# Minibinder design against a DUF386 domain-containing protein

The target is a DUF386 domain-containing protein from Planctomycetota.

Target sequence: MIVDHIKNHAKYMHLPHRILRAIEYLASTDFTFVENGQYELDGKNLVSIVNRYKTKLPEQAVWESHRKYIDVQFMAGGSERVGHISLANAPAIKSPYSSEKDVIFYEPGTEYFEAPMGTFMIFYPDDIHAPSLALGTPPTPTEVVKVVVKVAV

Starting binder: SRDARFQEIFAFLSKVLTGEDTGLDDDEIEAQLDANERYAREVLADPDKTDDERWAAELALKKIAQVREQLRRRRQ

Predicted complex (target, then binder):
Amino acid sequence: MIVDHIKNHAKYMHLPHRILRAIEYLASTDFTFVENGQYELDGKNLVSIVNRYKTKLPEQAVWESHRKYIDVQFMAGGSERVGHISLANAPAIKSPYSSEKDVIFYEPGTEYFEAPMGTFMIFYPDDIHAPSLALGTPPTPTEVVKVVVKVAV
Amino acid sequence: SRDARFQEIFAFLSKVLTGEDTGLDDDEIEAQLDANERYAREVLADPDKTDDERWAAELALKKIAQVREQLRRRRQ
């Protein structure tokens, strides 16, 4: 897993070219006026997904991983809480791998971090993650603009 | 395939852009930028290069321009 502010993107120019393309796209695009939807940057090898949503309460958390794609997620607006656990420490499988959806669901982990606006996150296939969670005590749903770049393995 | 040359170019550009010590003075950095730019332009002029190689060359030119601007500001 990589987590950093998008302003630090120059530190990551050593990563594989498709991941580097994802980071450069995120660093150079103003998402303020980009509509929700999917945008193919390089066919199915590199797909941008722009979403706007309210963050979820903890009981709505979804812990997942992917096998065919690496996720490069970016907080273009707003902030969220993200659960993470390495596959080496994976919780019990809740739903087995679906090749159609490229997803495995897990029982919840216990460790979380905060992703403020301007944060990008790289989730490899071994990174189990629960994104889109509400921040605060008590958790308070807020609006976010999230971009997910799917990078083919 | 060609990753080694662009990997070296990007590693160098990353160091300059992040303020990491390259062991080079500004004139030596400029000379390295000139060599890197020549290589990137050779890649773009070669019809046998892949789309991935062309993309790397275009990114290198963009980052070289950013480093040159950074050096110019240091001299003011």

All structures and binding outcomes here were predicted computationally rather than measured.

## 1. L17Y

The short version for L17Y: likely much worse binding. In the starting design, which served as the first template, binder L17 on helix 1 rested against target A10. With tyrosine, the binder could not be placed reliably, perhaps because a large polar ring did not fit there.

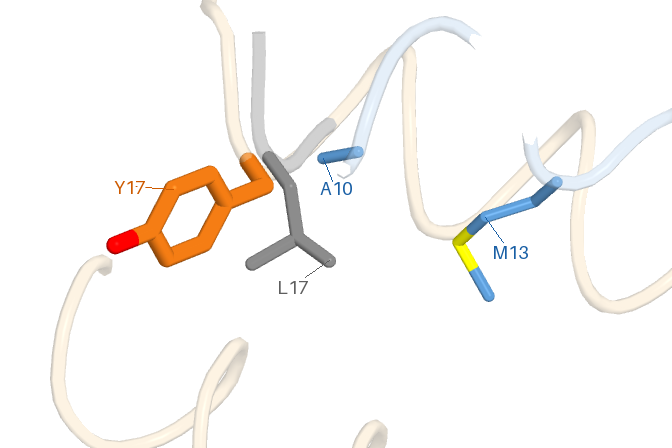
L17Y overlaid on the template's pose near target A10 and M13, with the old side chain gray, the new one orange and target residues blue. In every panel, a dashed line is a polar contact in that particular model; some don't hold up in repeat predictions, and the text doesn't count them.

## 2. D3M and Q7H

With D3M and Q7H, affinity for the target was predicted to rise. On helix 1, binder D3 had only grazed target H17, whereas methionine lay against it, and binder D52 gained contact with the same histidine. Position 7 made no consistent contact before or after. A flexible nonpolar chain plausibly suited the histidine ring, though the edits were not separated. Both entered the template.

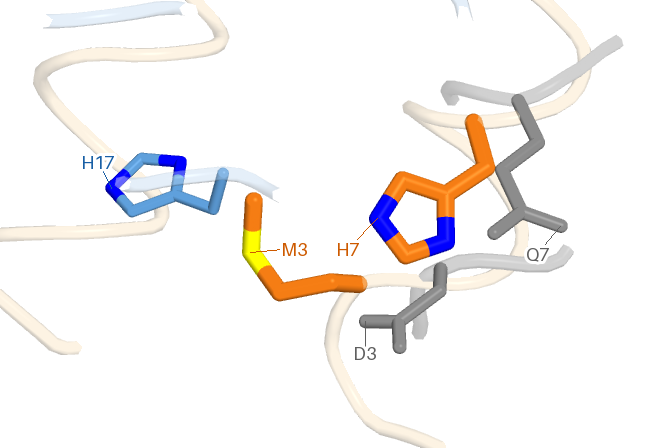
D3M and Q7H with target H17.

## 3. L13V and L59P

Carrying L13V and L59P, the binder was severely impaired in predicted binding relative to the template. Binder L13 had brushed target M13, and L59 on helix 3 had leaned on target L20 and E24. No dependable complex emerged. Proline may have disrupted helix 3, but valine also favors helices less than leucine does.

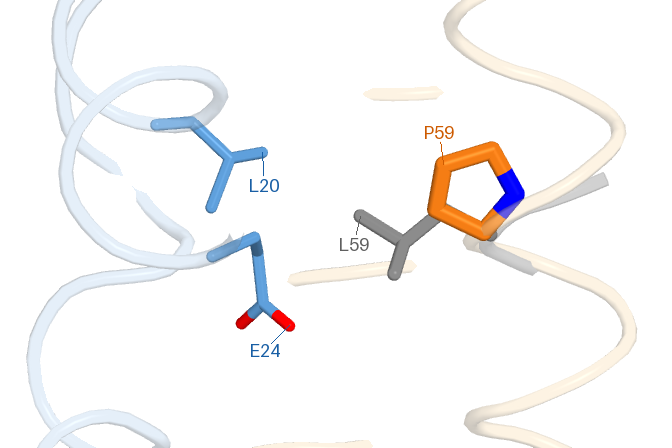
L59P overlaid on the template's pose near target L20 and E24.

## 4. F10K

What F10K did to modelled binding was weaken it sharply. Binder F10 on helix 1 had covered target M13 and L20, and the variant's position was uncertain. This hydrophobic patch probably offered nothing to offset the cost of burying a charge.

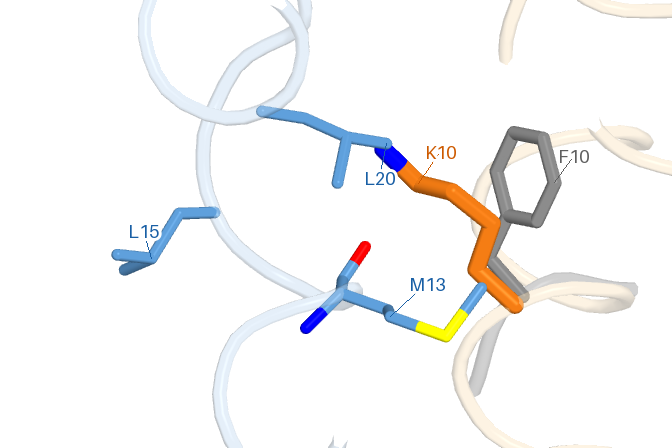
F10K overlaid on the template's pose near target M13, L15 and L20.

## 5. S14R and L59F

With S14R and L59F introduced, predicted affinity fell. Binder S14 on helix 1 had hydrogen-bonded to the backbone of target A10 and touched target M13. Arginine lost that bond and lay along target K11, M13 and H14. F59 kept target E24 but traded L20 for M13.

Binder L17 also reached target M13, and new salt bridges joined binder D52 to target R18 and binder K62 to target E24. These gains apparently did not make up for the fit of the smaller originals.

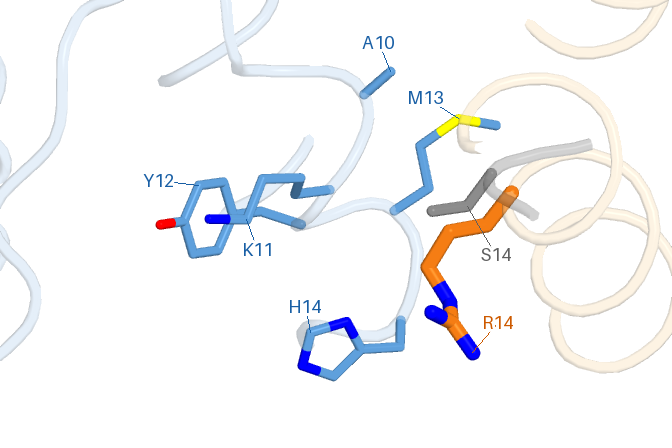
S14R with target A10, K11, M13 and H14.

## 6. D52T and W55V

The short version for D52T and W55V: likely worse binding. On helix 3, binder D52 had formed a hydrogen bond with target H17 and a salt bridge with R21, despite sitting near the like-charged target D42. Binder W55 had spread across target H17, L20, R21 and E24.

The variant docked differently, with T52 hydrogen-bonded to target T29 and V55 against target Y25, V34 and Y39. Losing the charge and the broad ring together probably loosened the original site.

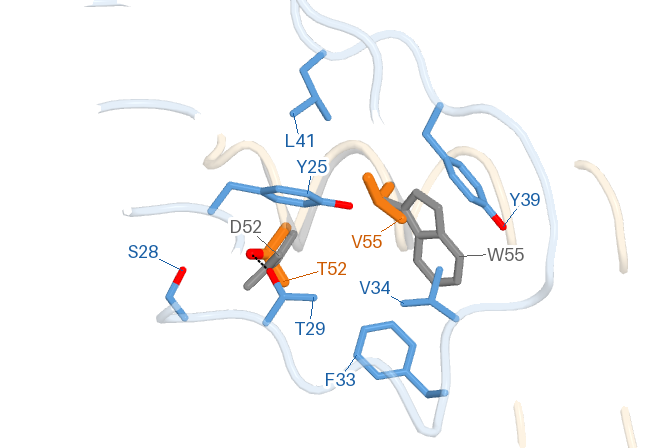
W55V and D52T, with the old binder overlaid on the new pose, near target Y25, T29, V34 and Y39.

## 7. L13F and K62P

With L13F and K62P, affinity was expected to fall steeply. Both original residues were peripheral, binder L13 skimming target M13 and binder K62 skimming target S28, yet the variant found no reliable placement. Proline in helix 3 or extra bulk on helix 1 may have disturbed the binder's own fold.

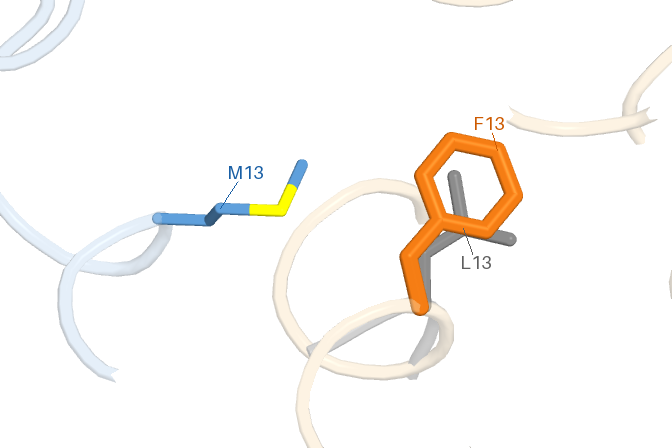
L13F overlaid on the template's pose near target M13.

## 8. F10D

Carrying F10D, the binder was greatly impaired in computed binding. The ring that had met target M13 and L20 was gone, and no trustworthy arrangement remained. Both charges had now fared badly here, suggesting a need for nonpolar surface.

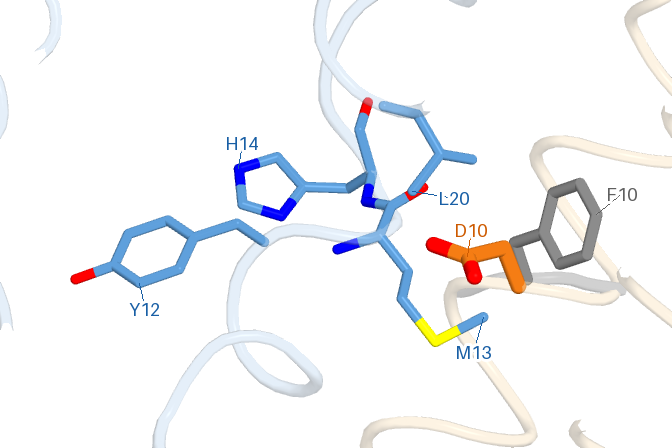
F10D overlaid on the template's pose near target M13, H14 and L20.

## 9. T18N and D52M

What T18N and D52M did to predicted binding was weaken it greatly. Binder T18 on helix 1 had sat against target A10 and K11, while D52 had made polar bonds to target H17 and R21. The complex became uncertain. Methionine cannot supply the salt bridge and asparagine lacks threonine's methyl group, so either loss could have mattered.

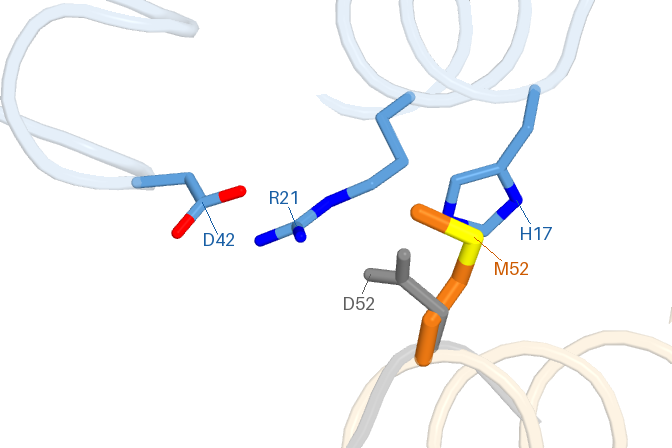
D52M overlaid on the template's pose near target H17, R21 and D42.

## 10. Y39F and D51S

With Y39F and D51S introduced, modelled affinity rose. The edits removed a hydroxyl from binder helix 2 and a negative charge from helix 3. Neither position held a lasting target contact before or after, so the contacts did not explain the gain. Both edits joined the template.

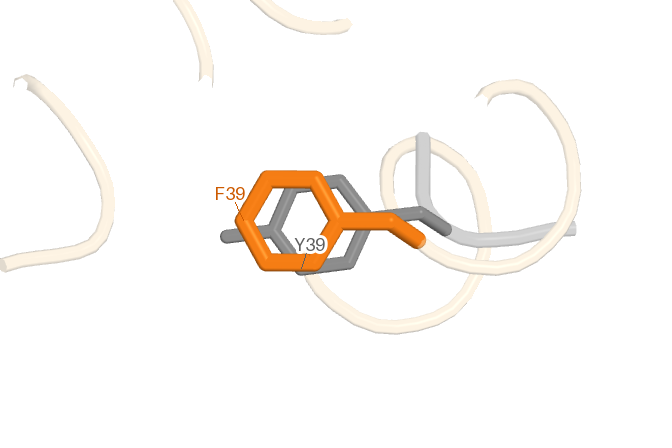
Y39F, with no target residue close enough to be drawn.

## 11. L17A and L59Y

The short version for L17A and L59Y: likely far worse binding. The binder's leucines had contacted target A10 and target L20 and E24, respectively, and the variant could not be docked with certainty. Alanine may have left a gap while tyrosine crowded its neighbors.

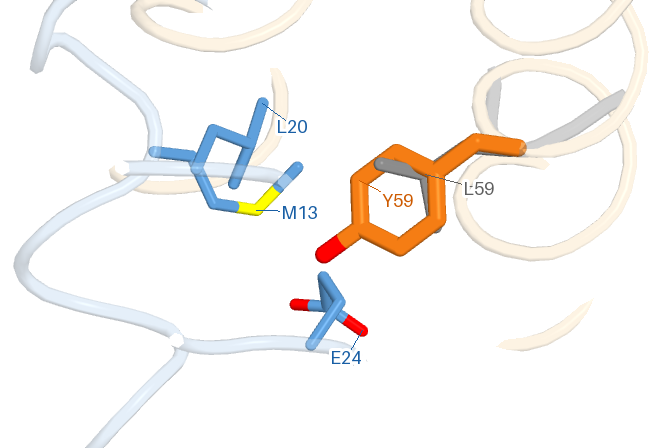
L59Y overlaid on the template's pose near target M13, L20 and E24.

## 12. F10L and A11G

With F10L and A11G, affinity was predicted to drop substantially. Binder L10 still met target M13 but no longer reached L20. Binder A11 had lightly touched target M13 and H14, and glycine retained only the slight M13 contact. Hydrophobicity alone may not have sufficed at position 10, although glycine could also have destabilized helix 1.

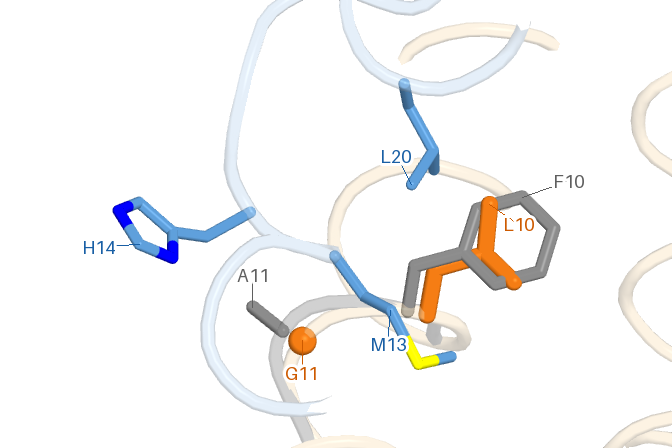
F10L and A11G with target M13, H14 and L20.

## 13. L17P and L59K

Carrying L17P and L59K, the binder was heavily impaired in predicted binding. The leucines that had met target A10, L20 and E24 were again replaced, and no credible complex formed. Proline could have distorted helix 1, and lysine brought a charge near target L20. Any attraction to target E24 did not rescue the pair.

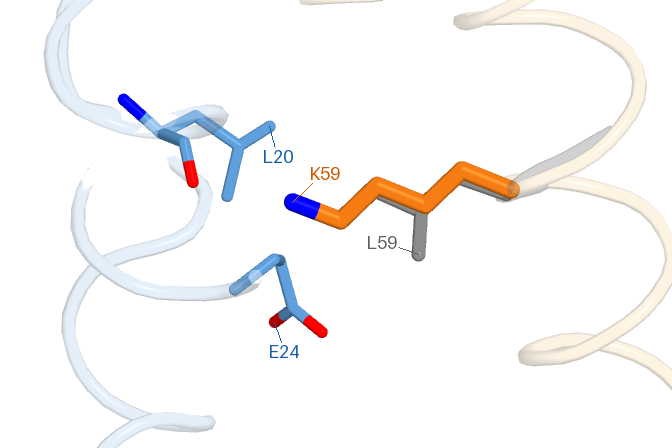
L59K overlaid on the template's pose near target L20 and E24.

## 14. K63Y

What K63Y did to computed binding was weaken it. Binder K63 on helix 3 had lain against target M13 and formed a salt bridge with E24. Tyrosine touched target H9, M13 and E24 and hydrogen-bonded to H9 and E24. These neutral contacts seemed to be worth less than the charge pair.

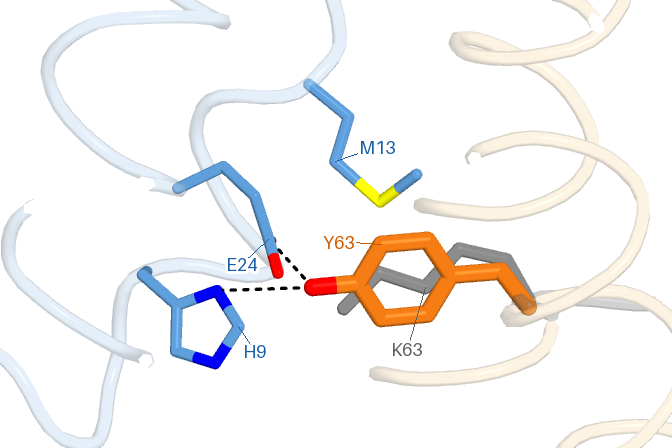
K63Y with target H9, M13 and E24.

## 15. M3T

With M3T introduced, predicted affinity fell. The shorter threonine hardly reached target H17. Binder F10 picked up contact with that histidine, but binder D52 lost its hydrogen bond and packing there, and W55 lost target E24. This single edit suggested that methionine helped organize the contacts around target H17 and had contributed in step 2.

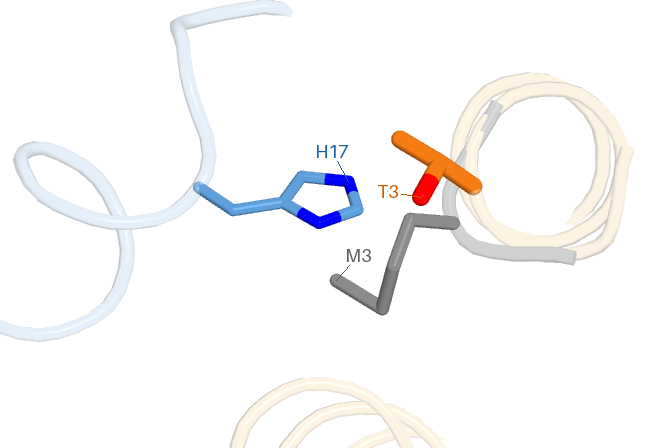
M3T with target H17.

## 16. K63M

The short version for K63M: likely much worse binding. Methionine resembles lysine in reach but cannot form the salt bridge to target E24, and the binder's placement became unreliable. Together with step 14, this pointed to the value of the charge, with tyrosine's hydrogen bonds perhaps a partial substitute.

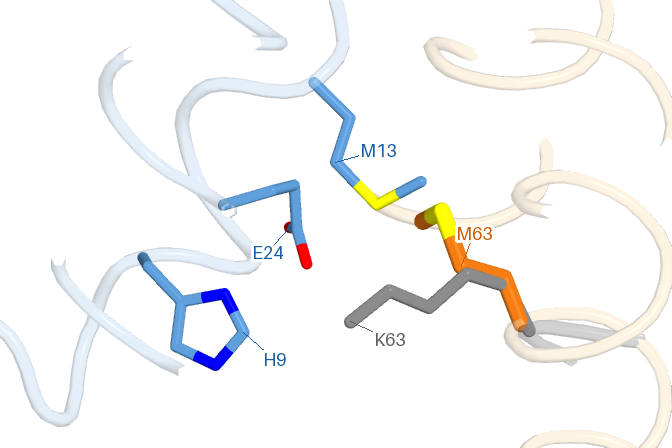
K63M overlaid on the template's pose near target H9, M13 and E24.

## 17. A56S

With A56S, affinity was predicted to rise. Binder A56 on helix 3 had made no regular target contact, whereas serine just reached target H17. A small polar group may have suited the histidine's surroundings, but so light a contact explained little. The edit was kept.

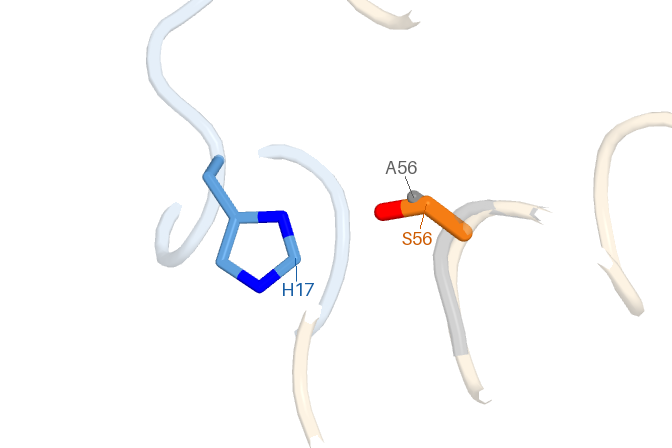
A56S with target H17.

## The final design

The best design carried D3M, Q7H, Y39F, D51S and A56S, and its predicted binding was far better than that of the start. Its interface was modelled with confidence and now included binder H7 against target H14.

Final binder: SRMARFHEIFAFLSKVLTGEDTGLDDDEIEAQLDANERFAREVLADPDKTSDERWSAELALKKIAQVREQLRRRRQ

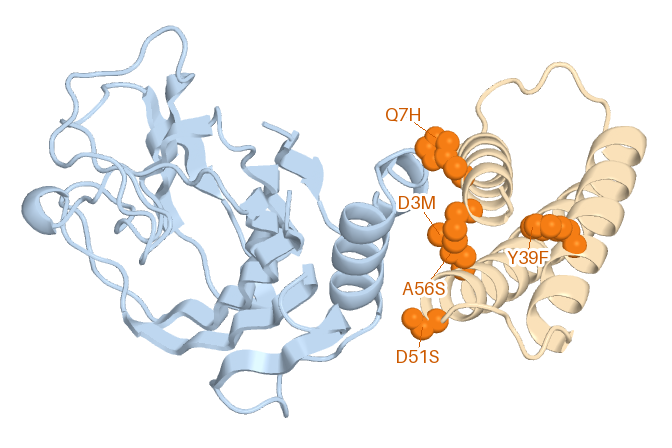
The final complex, with the target pale blue, the binder pale orange and side chains that differ from the start as orange spheres.

## What the target wants from a binder

The predictions favored an interface built from binder helices 1 and 3, with nonpolar side chains over target A10, M13 and L20 and opposite charges facing target R21 and E24. Single edits gave the clearest support for binder F10 over target M13 and L20, L17 against target A10, a long nonpolar M3 at target H17, and a positive K63 beside target E24. A small serine was preferred to alanine at position 56.

Paired edits gave less direct support for keeping binder S14 as a small hydrogen-bonding partner for the target backbone, T18 against target A10 and K11, and an acidic D52 at target H17 and R21. The same held for the broad W55 ring and the medium-sized L59 over target L20 and E24.

The predictions disfavored charge at binder position 10, tyrosine at 17, a short threonine at 3 and neutral residues at 63. Every variant that put proline or glycine into an interface helix also fared much worse, though each carried a second edit. Extra contacts did not improve predicted binding where they came at the cost of the backbone hydrogen bond or the K63 salt bridge.